# Side-chain replacements in a minibinder against a cAMP-binding domain

The target was the cAMP-binding domain of CRP or a regulatory subunit of cAMP-dependent protein kinases, from Flavobacteriales.

Target sequence: MILNIDDYFLEKTQPIIKEYSKGDVIINEGVISDYFFYLKYGKLAVYNYTDEGKEFLQHKVDAEAFFGEPAVLLEKPFPGSVKVTSDKAEIIKIKRIKFMDFLVTHPEQCLEFTKRIATKAIAKSNTLKNIMFQNPEERILRLFENYKKGNTKEMKINITRNEISQMLGLRIETVIRTIKKMEHRGILKIKNGKVFY

Starting binder sequence: SNVTLKEMLIALKDAEQNARNAKAAGDTEAFQQVGVLMRLVIRTYHYNLDQDPDATDDEYENVRRGERSVRAILGE

This is the structural model for those sequences.
Amino acid sequence: MILNIDDYFLEKTQPIIKEYSKGDVIINEGVISDYFFYLKYGKLAVYNYTDEGKEFLQHKVDAEAFFGEPAVLLEKPFPGSVKVTSDKAEIIKIKRIKFMDFLVTHPEQCLEFTKRIATKAIAKSNTLKNIMFQNPEERILRLFENYKKGNTKEMKINITRNEISQMLGLRIETVIRTIKKMEHRGILKIKNGKVFY
Amino acid sequence: SNVTLKEMLIALKDAEQNARNAKAAGDTEAFQQVGVLMRLVIRTYHYNLDQDPDATDDEYENVRRGERSVRAILGE
């Protein structure tokens, strides 16, 4: 990532820096935090509990990354609990107001932070639209249009059938069949197993 | 610099499109996230204009336009 957590940033924002051990909980679901969190080293899991108390993994966080920043930005409850999965992890906690003041006075870092959050929001929104459209062809077309980033010319779609299956939550057989149907109808071309759209 | 200010205006335009997309999807949380991000970018743009002795009336008009957009998104 391009957002730079360096000595100058640390001096200006005066964060709390703490090392955690495997199994330590950084923050629980439902908590409203006055701090942004940055994972300097280590690995984290974001999870919820079912009504039966079973963990449901949402996603993993690898070092050098912020986590939970949309909830902090909105001043809303964390959507999941966060725990350490590596032997050690270092968490940098930055007071919300100090981080926001830093961004206002450092426009390049402001842009990188906003691009990061906007990119995450776009990805989540596109996933929701794909789920709402039950038609596999429409979901694949949206994925290809997002890949093309507005390019209207035919281009190679460098996404495998297995990757499409995983990204859209469709069975691999459905993806293969749907792409073949789209080729038969002239919507796309297949050359040496590669999709052109 | 002028390059950074231009990039901030591009970010505002992209954010407006993201707001329209989030609203169309019924994603209230994404819509609110974009609104708060636009406010941050506008405040940053405005702060940096105030530091620039060569800032123009047109550049300040971008601040006013952006503030109107944010108010509309956030319901203010």

All structures and binding outcomes described here were computed by a prediction model, and none was measured experimentally.

## Step 1: M8R

Arginine replaced M8, which lay in the binder's first helix against target P107 and L111. The variant ranked far lower than the starting sequence and was dropped. It could not be placed reliably on the target, perhaps because a charge suited those nonpolar neighbours poorly.

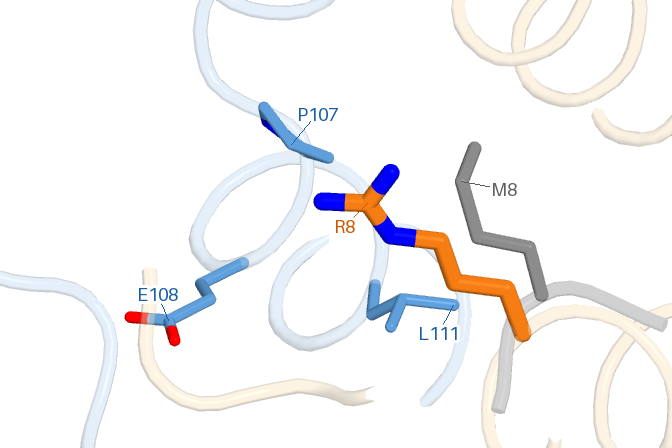
M8R overlaid on the parent's pose, with the old side chain gray, the new one orange and target P107, E108 and L111 blue. Each close-up shows one of several predicted models, with close polar atoms joined by dashes; only those that persist from model to model count as bonds in the text.

## Step 2: N21D and L37W

N21D changed a first-helix residue with no consistent target contact, while L37W changed a second-helix leucine touching target L73, T114 and I117. Predicted affinity was far lower, and neither replacement was kept. No trustworthy complex emerged. Tryptophan may have been too bulky, though its effect was not separated from the aspartate's.

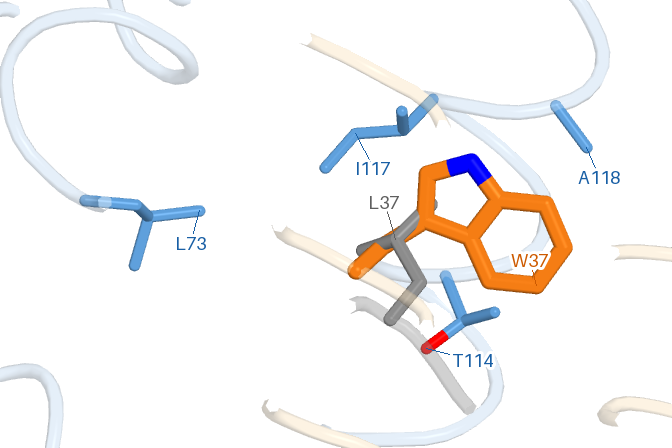
L37W beside target L73, T114, I117 and A118.

## Step 3: L40F

The binder's second-helix L40, nestled against target M100, L103 and C110, became phenylalanine. This made a much poorer predicted binder, so leucine stayed. The binding arrangement was uncertain, but a rigid ring plausibly crowded a space that accommodated leucine.

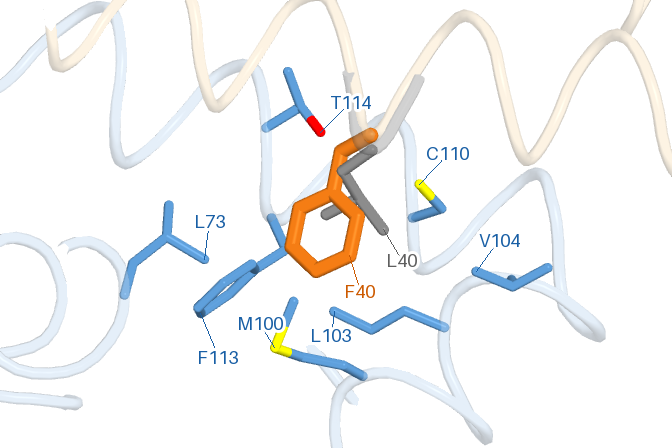
L40F among target L73, M100, L103, C110 and F113.

## Step 4: A11H

Histidine replaced A11, a first-helix residue that only grazed target L111. The variant ranked far higher and became the parent sequence. H11 rested against target L111, T114 and K115 and hydrogen-bonded to T114, probably filling space that alanine had left empty. Elsewhere, binder T4, M8 and L40 gained contacts with target E108, C110 and T114, respectively.

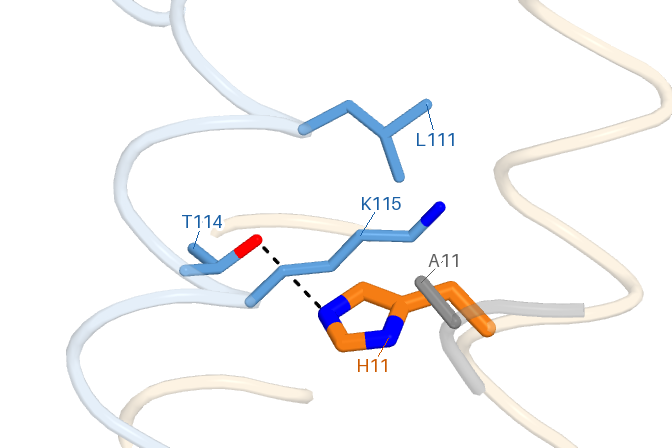
A11H with target L111, T114 and K115.

## Step 5: V41L and R43K

In the second helix, V41L altered a contact with target T114, and R43K altered a residue that touched target V104 and formed a salt bridge with D101. Predicted affinity was essentially unchanged, and the parent sequence stood. Both packing contacts survived, but the salt bridge disappeared. Binder H11 gained a hydrogen bond to the target's K115 backbone, while binder V36 lost touch with target L74. These shifts may have been minor or may have cancelled out.

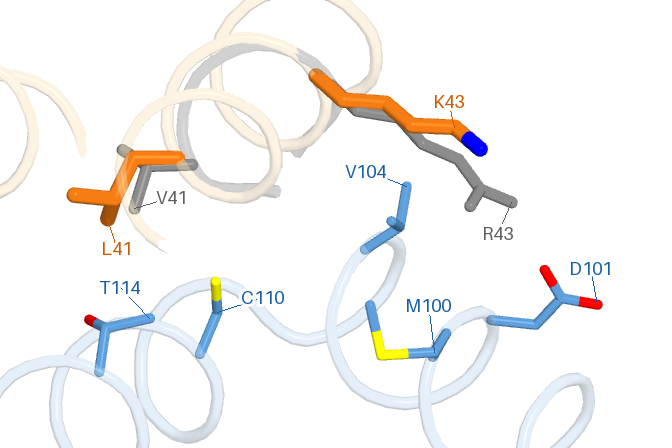
V41L and R43K near target D101, V104 and T114.

## Step 6: L40S

Serine replaced binder L40, which now contacted target M100, C110 and T114. The variant ranked far below the parent sequence and was discarded. It had no dependable bound structure. Together with L40F, this suggested that the site needed both leucine's hydrophobicity and something near its size.

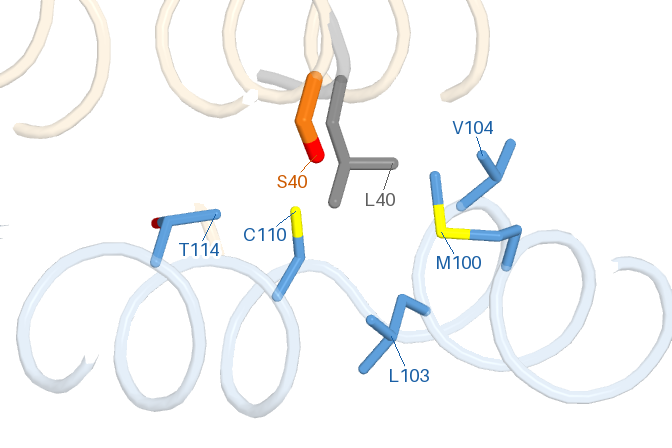
L40S overlaid on the parent's pose, near target M100, C110 and T114.

## Step 7: H11I

Binder H11, which touched target L111, T114 and K115 and hydrogen-bonded to T114, became isoleucine. The result was a far poorer predicted binder, so histidine remained. The model left the complex unresolved. Isoleucine lacks a flat ring and a side-chain hydrogen-bonding group, and either loss could have mattered.

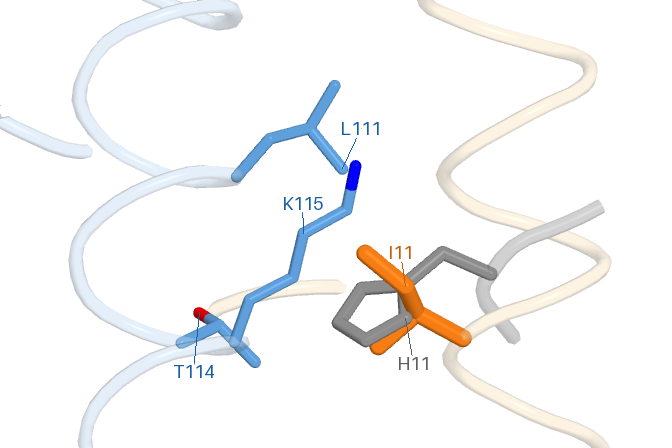
H11I facing target L111, T114 and K115.

## Step 8: V41S

Serine took the place of binder V41, which leaned on target T114. Predicted affinity was lower, and valine was retained. S41 only brushed target C110 and T114. Since leucine had been tolerated alongside R43K, this position probably needed enough nonpolar bulk to reach the target.

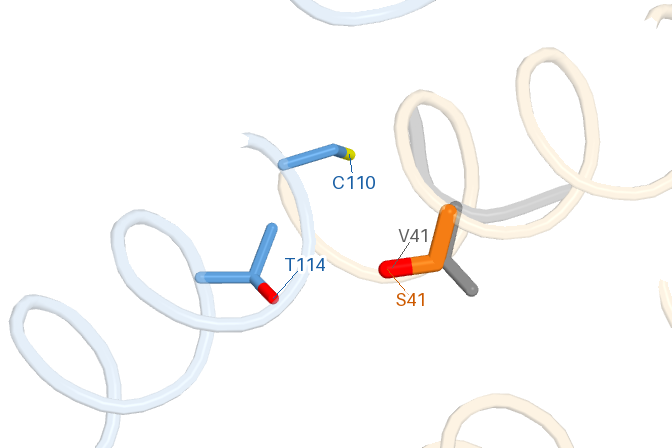
V41S next to target C110 and T114.

## Step 9: T4S

T4, in the binder's opening loop, touched target P107 and E108 and hydrogen-bonded to E108. With serine there, the design ranked lower and was set aside. S4 made no lasting target contact despite keeping a hydroxyl, so threonine's methyl group may have helped seat the loop.

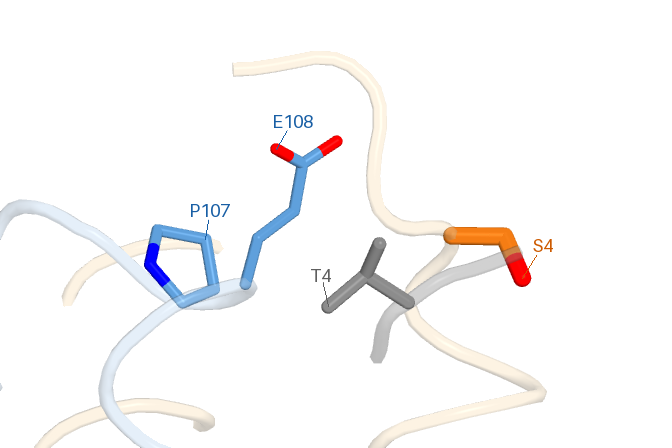
T4S beside target P107 and E108.

## Step 10: T44V

Valine replaced the second helix's T44, which sat against target V104, P107 and C110. Predicted affinity was much lower, so threonine stayed. No reliable contacts were available to explain the drop. Because the two side chains are similar in shape, the hydroxyl may have mattered, although it showed no hydrogen bond to the target.

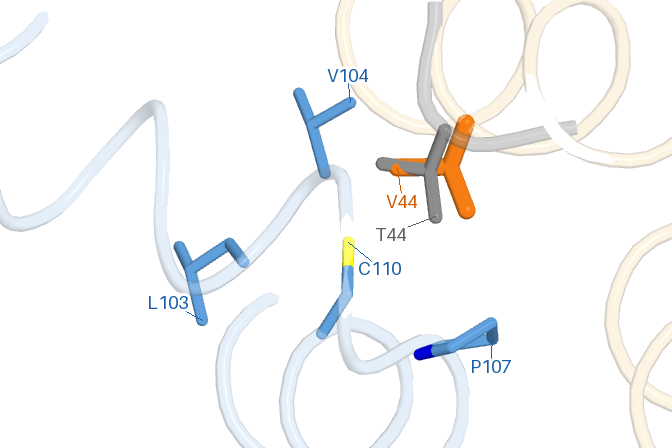
T44V among target L103, V104, P107 and C110.

## Step 11: H11Q and N48I

H11Q changed the binder histidine lying against target L111, T114 and K115. N48I changed a second-helix residue that touched target P107 and hydrogen-bonded to the V104 backbone. The pair ranked far lower and was not carried forward. The binder's placement was doubtful. Losing the histidine was a plausible cause, given step 7, but N48I could also have contributed.

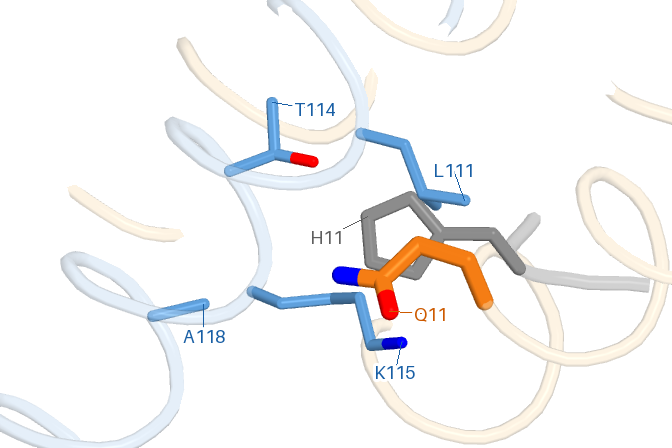
H11Q with target L111, T114, K115 and A118.

## Step 12: D27P

Proline replaced D27, which hydrogen-bonded to target S125 from the loop between the binder's first two helices. This gave a much poorer predicted binder, and the parent sequence was kept. No convincing bound arrangement was found. Proline cannot reproduce aspartate's side-chain hydrogen bonding, and its constrained backbone may also have distorted the turn.

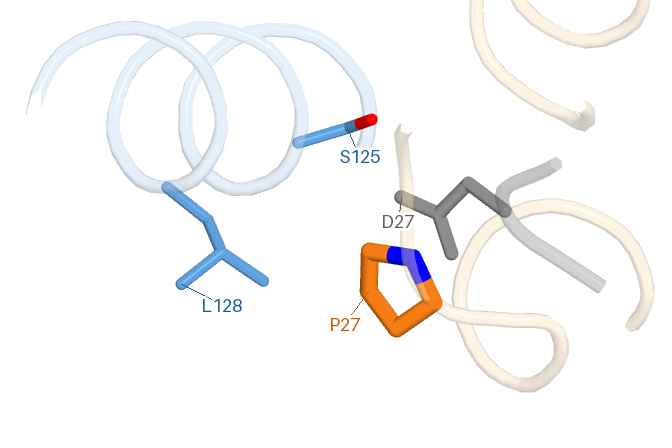
D27P near target S125 and L128.

## Step 13: Q33I

The binder's second-helix Q33, resting on target P70 and L74, became isoleucine. Predicted affinity was higher, making this the parent sequence. I33 kept both contacts and added target A121, while target L74 gained a contact with binder Q32 and lost one with binder V36. A hydrocarbon side chain likely matched this nonpolar patch better than an amide did.

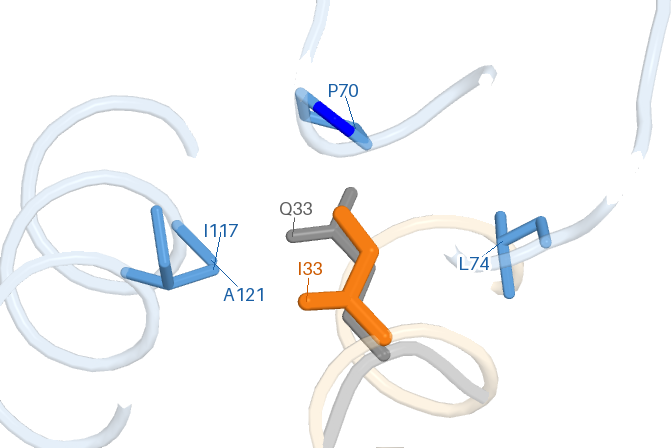
Q33I among target P70, L74, I117 and A121.

## Step 14: M8E and I33F

M8E changed the binder methionine then touching target P107 and C110, and I33F changed the isoleucine against target P70, L74 and A121. The variant ranked far lower, and both replacements were dropped. Its position on the target was uncertain. A charge in nonpolar surroundings, as with M8R, or an oversized ring could have been responsible.

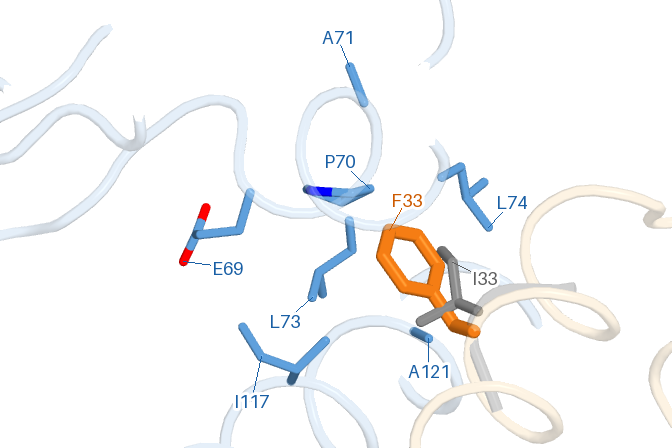
I33F overlaid on the parent's pose, near target P70, L73, L74 and A121.

## Step 15: V34F and N48M

V34F altered a second-helix residue without a persistent target contact, while N48M altered the asparagine touching target P107 and hydrogen-bonded to the V104 backbone. The combination was a better predicted binder and became the parent sequence. F34 reached target A118, A121 and I122, and M48 kept the P107 contact without the hydrogen bond. Binder V3 settled against target P107, E108 and L111 as binder T4 and E7 lost their packing there. Added nonpolar contact probably helped, but neither replacement was tested alone.

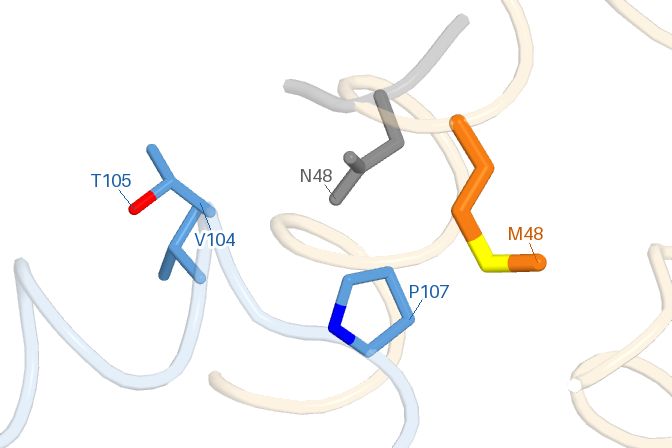
N48M beside target V104, T105 and P107.

## Step 16: V3I

Isoleucine replaced V3, the binder loop residue lying against target P107, E108 and L111. The variant ranked about level with the parent sequence, which was retained. I3 touched the same residues, so its extra carbon apparently added little.

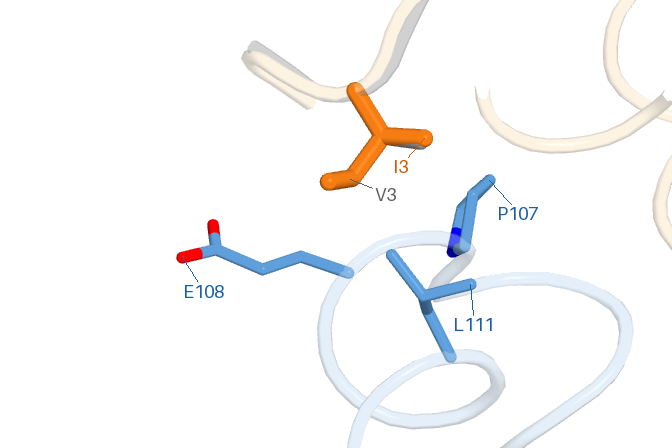
V3I with target P107, E108 and L111.

## What this target wants from a binder

The best design came from step 15, carried A11H, Q33I, V34F and N48M, and ranked far higher than the start.

Final binder sequence: SNVTLKEMLIHLKDAEQNARNAKAAGDTEAFQIFGVLMRLVIRTYHYMLDQDPDATDDEYENVRRGERSVRAILGE

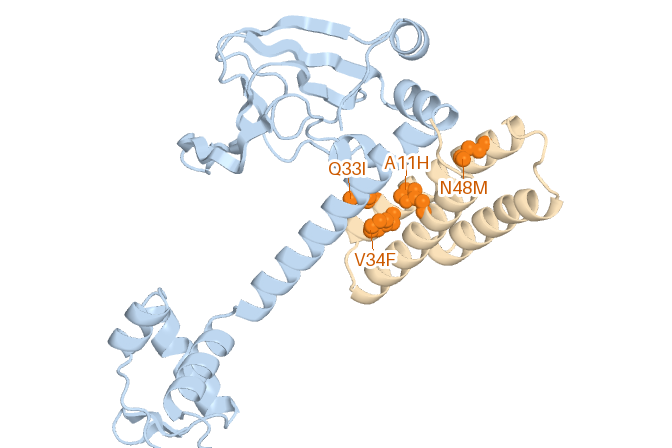
The whole final complex, with the target pale blue, the binder pale orange and side chains differing from the start as orange spheres.

The predictions favored a closely fitted, largely nonpolar binder face: methionine at 8, leucine at 37 and 40, isoleucine at 33, and valine or possibly leucine at 41. Phenylalanine at 34 and methionine at 48 were favored as a pair, and valine or isoleucine served about equally at 3.

They also favored particular polar binder residues: histidine at 11 to hydrogen-bond with target T114, aspartate at 27 to meet target S125, and threonine at 44. Threonine outranked serine at 4 while that position touched the target. Binder E29 and R43 formed modelled salt bridges with target K124 and D101, though neither was tested in isolation.

The changes to avoid, according to the predictions, were charge at 8, serine at 40 or 41, phenylalanine at 40, proline at 27, isoleucine at 11 and valine at 44. Aromatic rings at 33 and 37 were also suspect, but each was tried only alongside another replacement.